Target, a DUF4936 family protein from Leeia (possibly a single domain of it): MSLSLYVYYKVAPTEQAALWPAVQQLQACLTALCQRFELQHRCDDASTWMECYLGITDRDAFQQHMQAALQSIPQPWPARHEEWFTPLDFPQQR

Starting binder, a nanobody: DVQLVESGGGLVQPGGSLRLSCAASESISRFKAMAWYRQGPGEQRELVAVIAKSGITSYADSVKGRFTISRDNAKNMVYLLMSNLRPEDTAVYYCNRGLKGPWGQGTQVTVSS

The predicted pose of the binder on its target:
Amino acid sequence: MSLSLYVYYKVAPTEQAALWPAVQQLQACLTALCQRFELQHRCDDASTWMECYLGITDRDAFQQHMQAALQSIPQPWPARHEEWFTPLDFPQQR
Amino acid sequence: DVQLVESGGGLVQPGGSLRLSCAASESISRFKAMAWYRQGPGEQRELVAVIAKSGITSYADSVKGRFTISRDNAKNMVYLLMSNLRPEDTAVYYCNRGLKGPWGQGTQVTVSS
């Protein structure tokens, strides 16, 4: 089963330069547990960032490794909002 | 296209130790991370350990405190030192830079009870 995780938060402009490399470190650790990852910002609000993780097959392992990486990186992380998704299969799309 | 060759597996008694090696055809210093996975009979491949370019490591709970991942950028090698081995560690072990292929043939570790 393939799962997707989206993590979003606000980043004050004065904190963006410090947070960006920390997110790169986090995502590098997680590349071993997902097929693809991205870092995006909202089209109409550059201060809203979203981490995207696609092709996750082991949710518990992903969450465990993400928490470990967050604790290892010396960065005050913003409050992270997590949303887990699974594929939607609509019959008429067959 | 990166070639990865695993070695160092074998038959070992419970409580024993092994060191697995992964030789890469390209410089591993360019990769965001290197990792070891394992796949037991009839099971899905699972992450065992990861080492990021930054040096940050992470381990599956089942191996934490017993296994150590390391890398030698000068020799273009990644290692997995396995200690206090248990029968449930029996698997084919693979190294890779992520979940994406290509995968090597792996190296078999068998822990006999």

Residues are numbered sequentially along each chain, not by an antibody scheme. Every structure and binding outcome described here was computed, and none was measured.

The site was a largely helical face of the target, with Q25, A28, C29, A32 and L33 on one stretch and Q64, H65 and I73 on another. Target A32 was surrounded by the binder's framework residues Y37 and L47, V50 of CDR2 and L99 of CDR3. Elsewhere in CDR2, I56 lay against target C29 and I73, and S58 hydrogen-bonded to target H65. K32 of CDR1 reached target A28 and F37. Every swap below was made in the binder, and each mutant was compared with the parent, the best design at that point.

The first mutant combined A35W, S58L and L99F, and ranked far worse. In the parent, A35 of CDR1 had grazed target A32, S58 had bonded to H65, and L99 had covered A32, L33 and C34. The mutant could not be placed reliably on the target. Three larger side chains may have crowded the interface, and leucine could not supply serine's hydroxyl, but no one swap could be blamed.

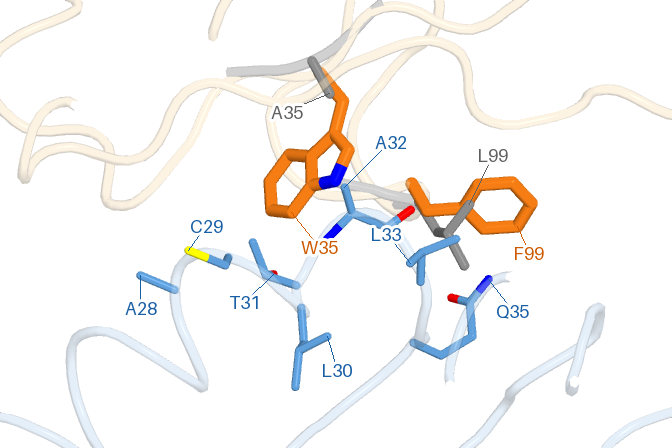
L99F and A35W overlaid on the parent's pose near target A32 and L33, with old side chains gray, new ones orange and target residues blue. Dashes in these pictures mark polar contacts in a single prediction; the text counts only contacts that most of the models share.

Y59R, in CDR2, was predicted to impair binding. The backbone of Y59 had hydrogen-bonded to target Q64, whereas arginine only brushed H65, and a new contact between binder V50 and target C29 did not compensate. Since the lost bond belonged to the main chain, the swap probably shifted this segment slightly.

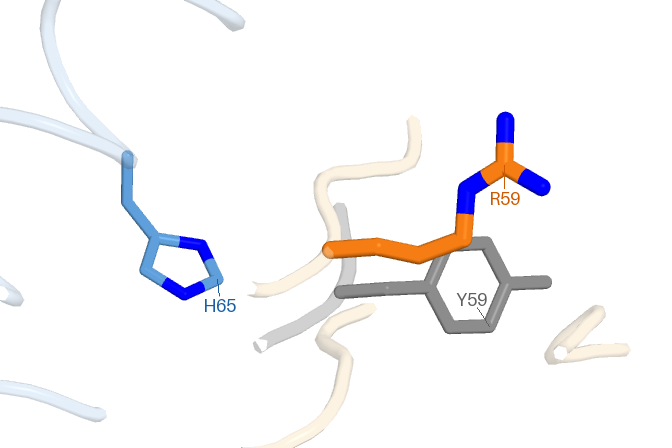
Y59R beside target H65.

With L99P, predicted affinity fell steeply. Leucine had provided a nonpolar cover for target A32, L33 and C34, and no dependable complex emerged with proline. Its ring reaches less far and restricts the backbone, either of which could have unsettled CDR3.

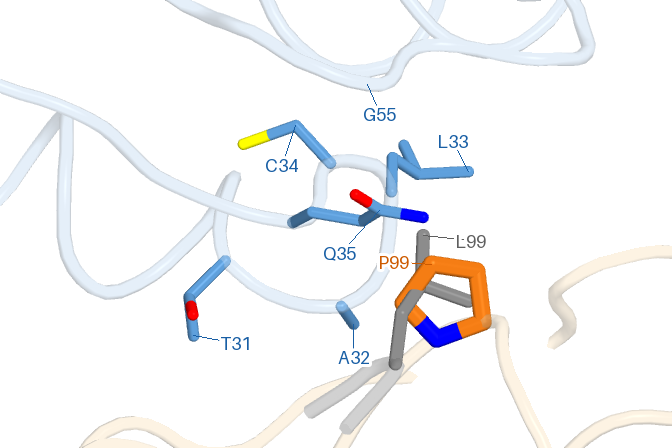
L99P with target residues T31 to Q35.

The mutant carrying K53R, S54G and G101E ranked better and became the parent. Neither position 53 in CDR2 nor 101 in CDR3 held a lasting contact before or after. Glycine gave up the contact of S54 with target Q25, while binder A52 gained one with target A28. A more flexible CDR2 turn may have settled differently, but the contacts did not explain the gain or single out a swap.

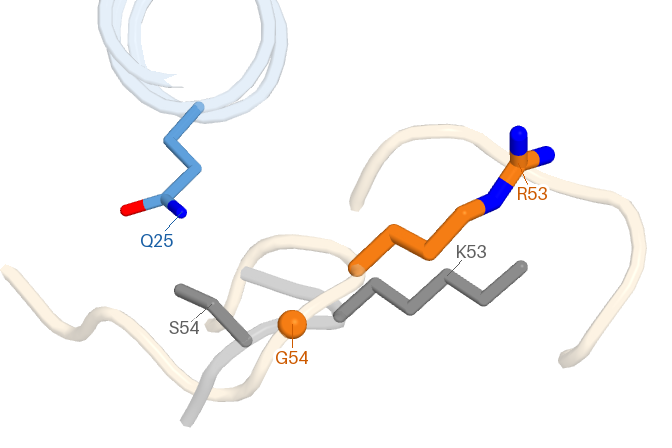
S54G and K53R near target Q25.

V50Y, R53Y and Y59T together were predicted to impair binding severely. V50 had rested on target C29 and A32, Y59 had bonded to Q64 through its backbone, and R53 had had no regular partner. The mutant's position was left unresolved, plausibly because tyrosine overfilled the space that valine had occupied.

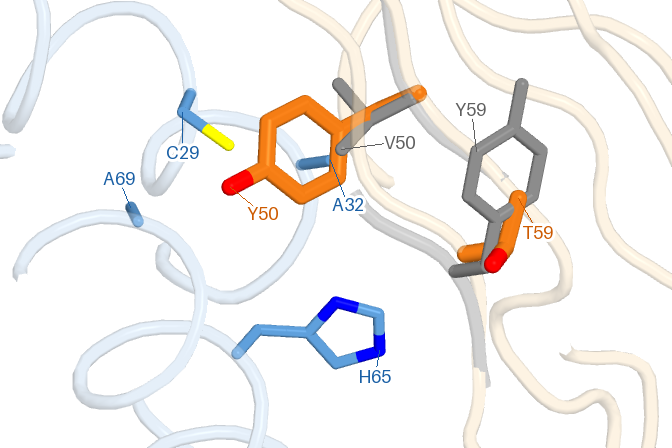
V50Y and Y59T overlaid on the parent's pose, with target C29, A32, H65 and A69.

Pairing R53Y with G98L also produced a far worse ranking. G98 of CDR3 had skimmed target T31, A32 and C34, and the mutant found no clear way to dock. A leucine so near the helix might have clashed, although the loss of R53 could also have contributed.

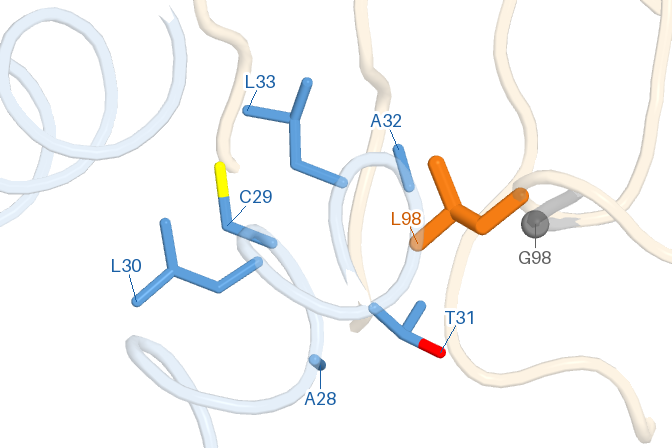
G98L overlaid on the parent's pose beside target A28 to L33.

For A35G, V50L and G98S, predicted affinity dropped sharply. All three original residues had bordered target A32, V50 most firmly. The swaps removed a methyl group at one position and added bulk at two, and the resulting complex was too uncertain to interpret. The fit around this alanine appeared to be exacting.

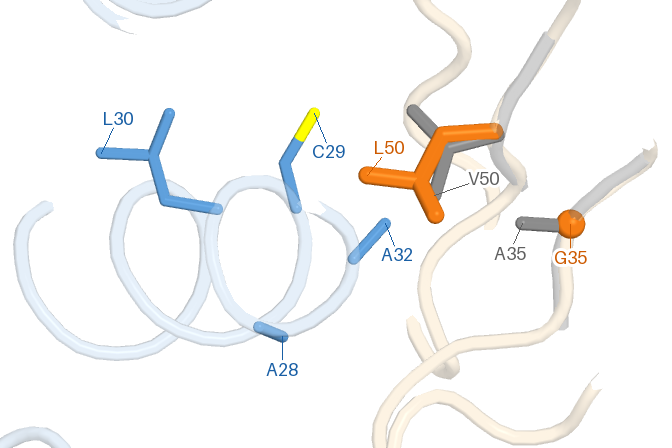
V50L and A35G overlaid on the parent's pose near target C29 and A32.

A35T ranked far worse on its own. Alanine had made only glancing contact with target A32, yet threonine left no trustworthy binding mode. A branched, polar side chain may have been too much for the gap, or may have disturbed its neighbours in the binder. Even a lightly contacting position could therefore be tightly constrained.

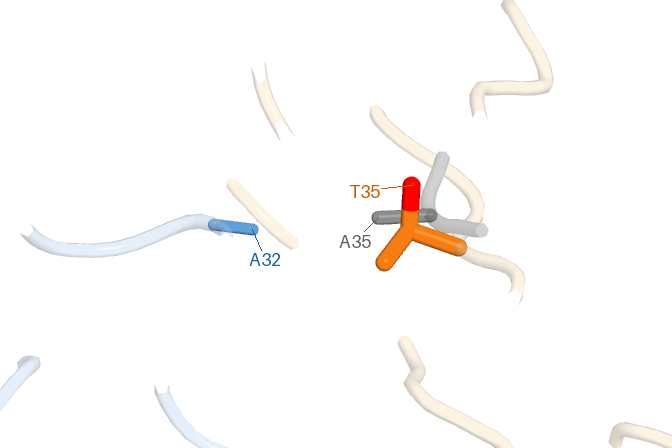
A35T beside target A32.

The adjacent swaps S58Y and Y59I were predicted to impair binding greatly. The parent's residues had hydrogen-bonded to target H65 and Q64, respectively, and the mutant had no well-defined placement. Tyrosine retains a hydroxyl but holds it much farther out than serine does, probably too far for the same bond.

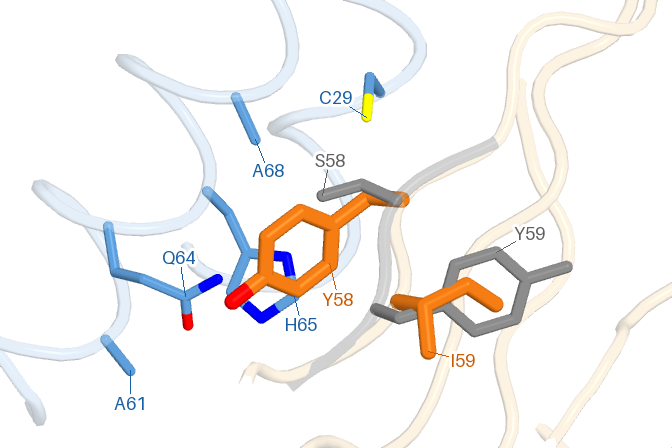
S58Y and Y59I overlaid on the parent's pose near target Q64, H65 and A68.

Predicted affinity fell with R97E, at the base of CDR3. Arginine and glutamate each made only marginal contact with target T31, so the contacts offered no explanation. The reversal of charge may have acted at longer range or on the shape of the loop.

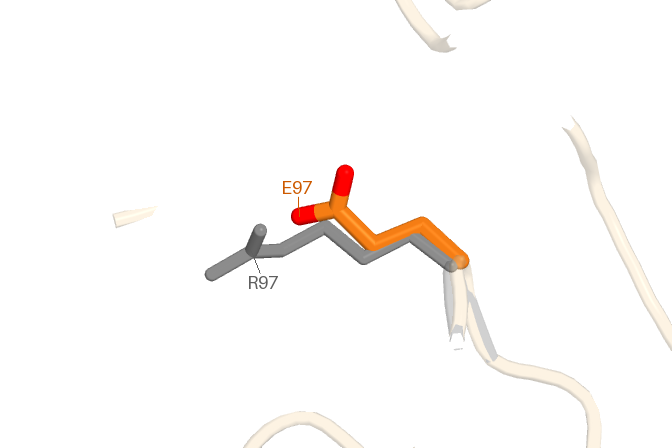
R97E, with no target residue close enough to be drawn.

The V50K and S58Q mutant ranked far below the parent. V50 had faced target C29 and A32 and S58 had bonded to H65, but the new arrangement could not be established. Lysine would have brought a charge onto a nonpolar patch, while glutamine, though able to hydrogen-bond, may have been too long.

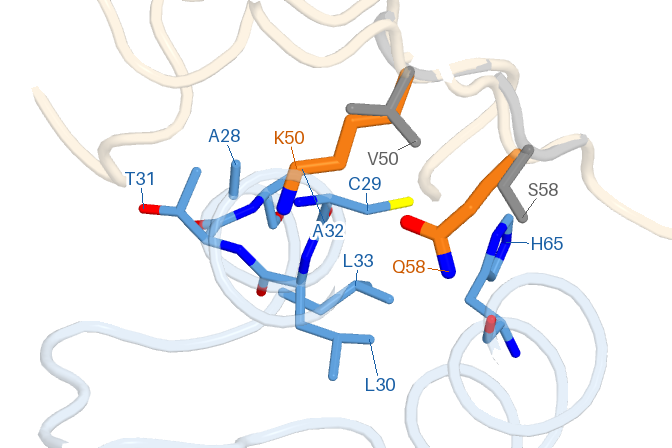
S58Q and V50K overlaid on the parent's pose near target C29, A32 and H65.

A33G with I56T caused a large fall in predicted affinity. A33 of CDR1 had lightly met target A28 and T31, and I56 had lain against Q25 and I73. No convincing complex remained. Both swaps removed nonpolar surface, and threonine would also have put a hydroxyl near the hydrocarbon side chain of I73.

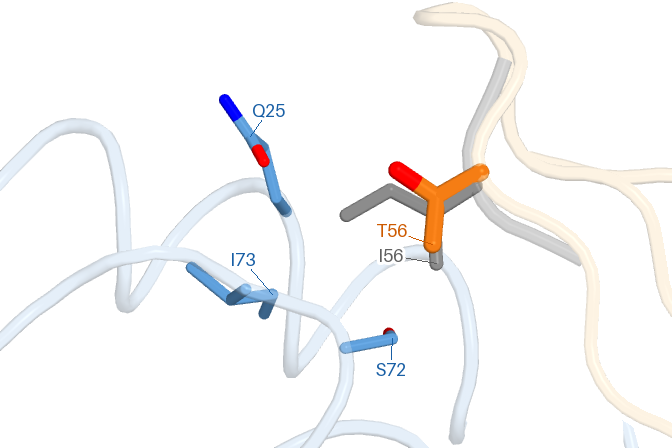
I56T overlaid on the parent's pose, with target Q25, S72 and I73.

The combination of A33I, A35S and S58Y ranked far worse. The two alanines had sat at the edge of contact with target A28, T31 and A32, and S58 had bonded to H65. Every replacement was larger, so crowding was a reasonable, if unproven, cause of the mutant's uncertain docking.

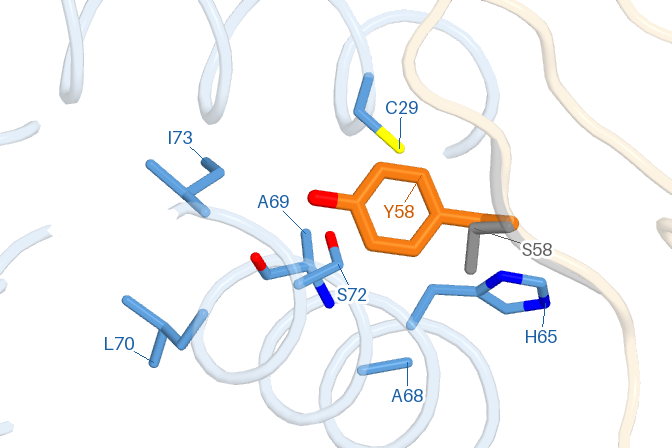
S58Y overlaid on the parent's pose near target C29, H65 and A69.

A33V, L99A and K100R were jointly predicted to impair binding heavily. Besides the light contacts of A33, the parent had L99 against target A32 and L33, and K100 of CDR3 bonded to the backbone of Q35. The mutant gave no credible pose. Trimming leucine to alanine probably uncovered the nonpolar patch, though the other swaps could not be cleared.

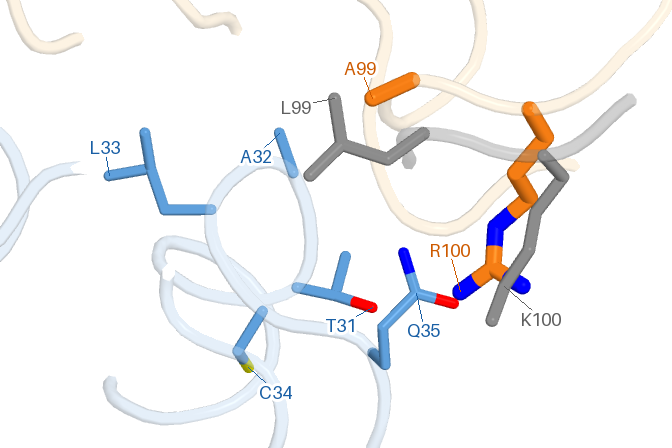
L99A and K100R with target T31 to Q35.

Predicted affinity rose with I56V, and this mutant became the parent. Valine kept isoleucine's contacts with target Q25 and I73, added C29 and A69, and formed a backbone hydrogen bond to Q25. Binder A33 and A52 gained contacts with target A28 and Q25, respectively, and the backbone of L47 bonded to H65. In exchange, binder K32 lost its hold on target A28 and F37, and Y37 lost its bond to the backbone of A32. Removing one methylene group seemed to let CDR2 sit closer while remaining nonpolar, a property that the similarly shaped threonine had lacked.

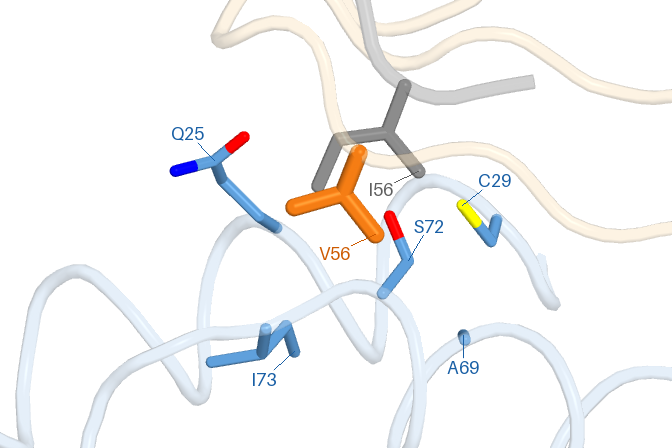
I56V among target Q25, C29, A69, S72 and I73.

S58G and L99V together ranked far worse. S58 now nestled against target C29, H65 and A69 while still bonding to H65, and L99 touched A32. With both shortened, the binder's location became unreliable. Glycine could not make the side-chain bond, and valine may have fallen short of the helix.

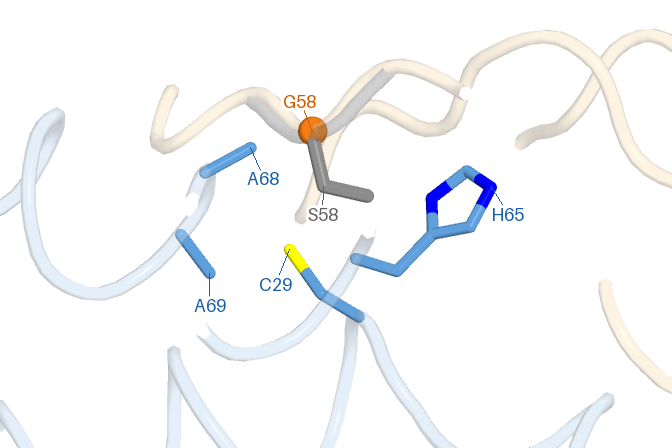
S58G overlaid on the parent's pose, with target C29, H65, A68 and A69.

K32R with Y59R was predicted to improve binding, and both swaps were carried forward. Lysine had been only just in contact with target A28, whereas arginine lay against both A28 and F37, perhaps helped by its long reach and flat guanidinium group. Position 59 brushed target Q64, H65 and A68 before and after, and a bond from binder K64 to target Q71 was lost. Y59R had earlier cost a backbone bond to Q64, but this parent no longer had that bond to lose. The contacts pointed to K32R, although it was never tested alone.

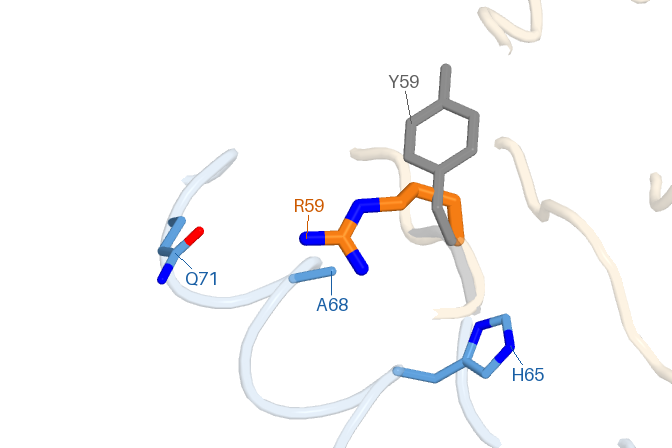
Y59R near target H65, A68 and Q71.

With R32Y and S58Y, predicted affinity fell a long way. The parent had set R32 against target A28 and F37, and S58 among C29, H65 and A69. The mutant could not be positioned with any certainty. As in the other mutants containing S58Y, the ring may have been too large for serine's place between the helices.

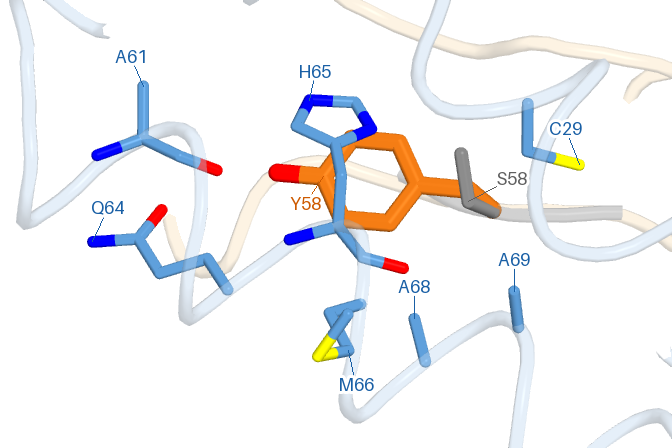
S58Y overlaid on the parent's pose near target C29, H65 and A69.

The mutant with G54T and R59Y ranked far worse. G54 had only grazed target Q25, and R59 had been similarly loose against Q64, H65 and A68, yet no reliable complex was obtained. Because earlier parents had accommodated Y59, suspicion fell on threonine, whose branched side chain may have strained the CDR2 turn.

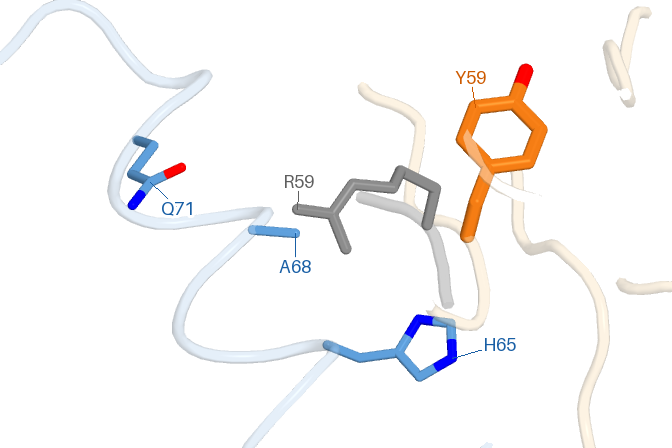
R59Y near target H65, A68 and Q71.

The best design overall carried K32R, K53R, S54G, I56V, Y59R and G101E. It ranked far better than the start, and its interface was predicted with confidence.

Final binder: DVQLVESGGGLVQPGGSLRLSCAASESISRFRAMAWYRQGPGEQRELVAVIARGGVTSRADSVKGRFTISRDNAKNMVYLLMSNLRPEDTAVYYCNRGLKEPWGQGTQVTVSS

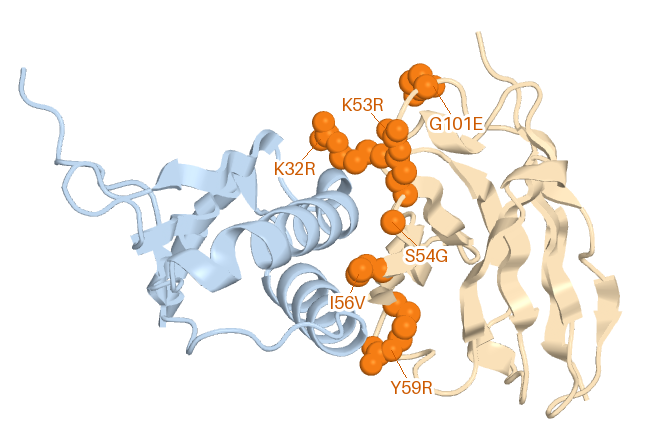
The final complex, with the target pale blue, the binder pale orange and the side chains that differ from the start as orange spheres.

The predictions favored a binder whose CDR2 lay close to the target's helices on compact side chains. Valine at 56 suited the surface formed by target Q25, A69 and I73, V50 and A52 met C29 and Q25, and the small hydroxyl side chain of S58 bonded to H65. Such closeness let the backbones of binder G55 and V56 bond to target Q25, and that of T57 to S72. In the framework, the nonpolar L47 covered target L33 and H65, and D61 met Q64. In CDR1, a long arginine at 32 and an alanine at 33 suited target A28, with the arginine also reaching F37.

The predictions also favored retaining A35, R97 and L99, each of which ranked worse when replaced alone. Bulk at binder positions 33, 50, 58 and 98, a charge at 50, and threonine at 54 or 56 all appeared best avoided, although that evidence came only from combined swaps.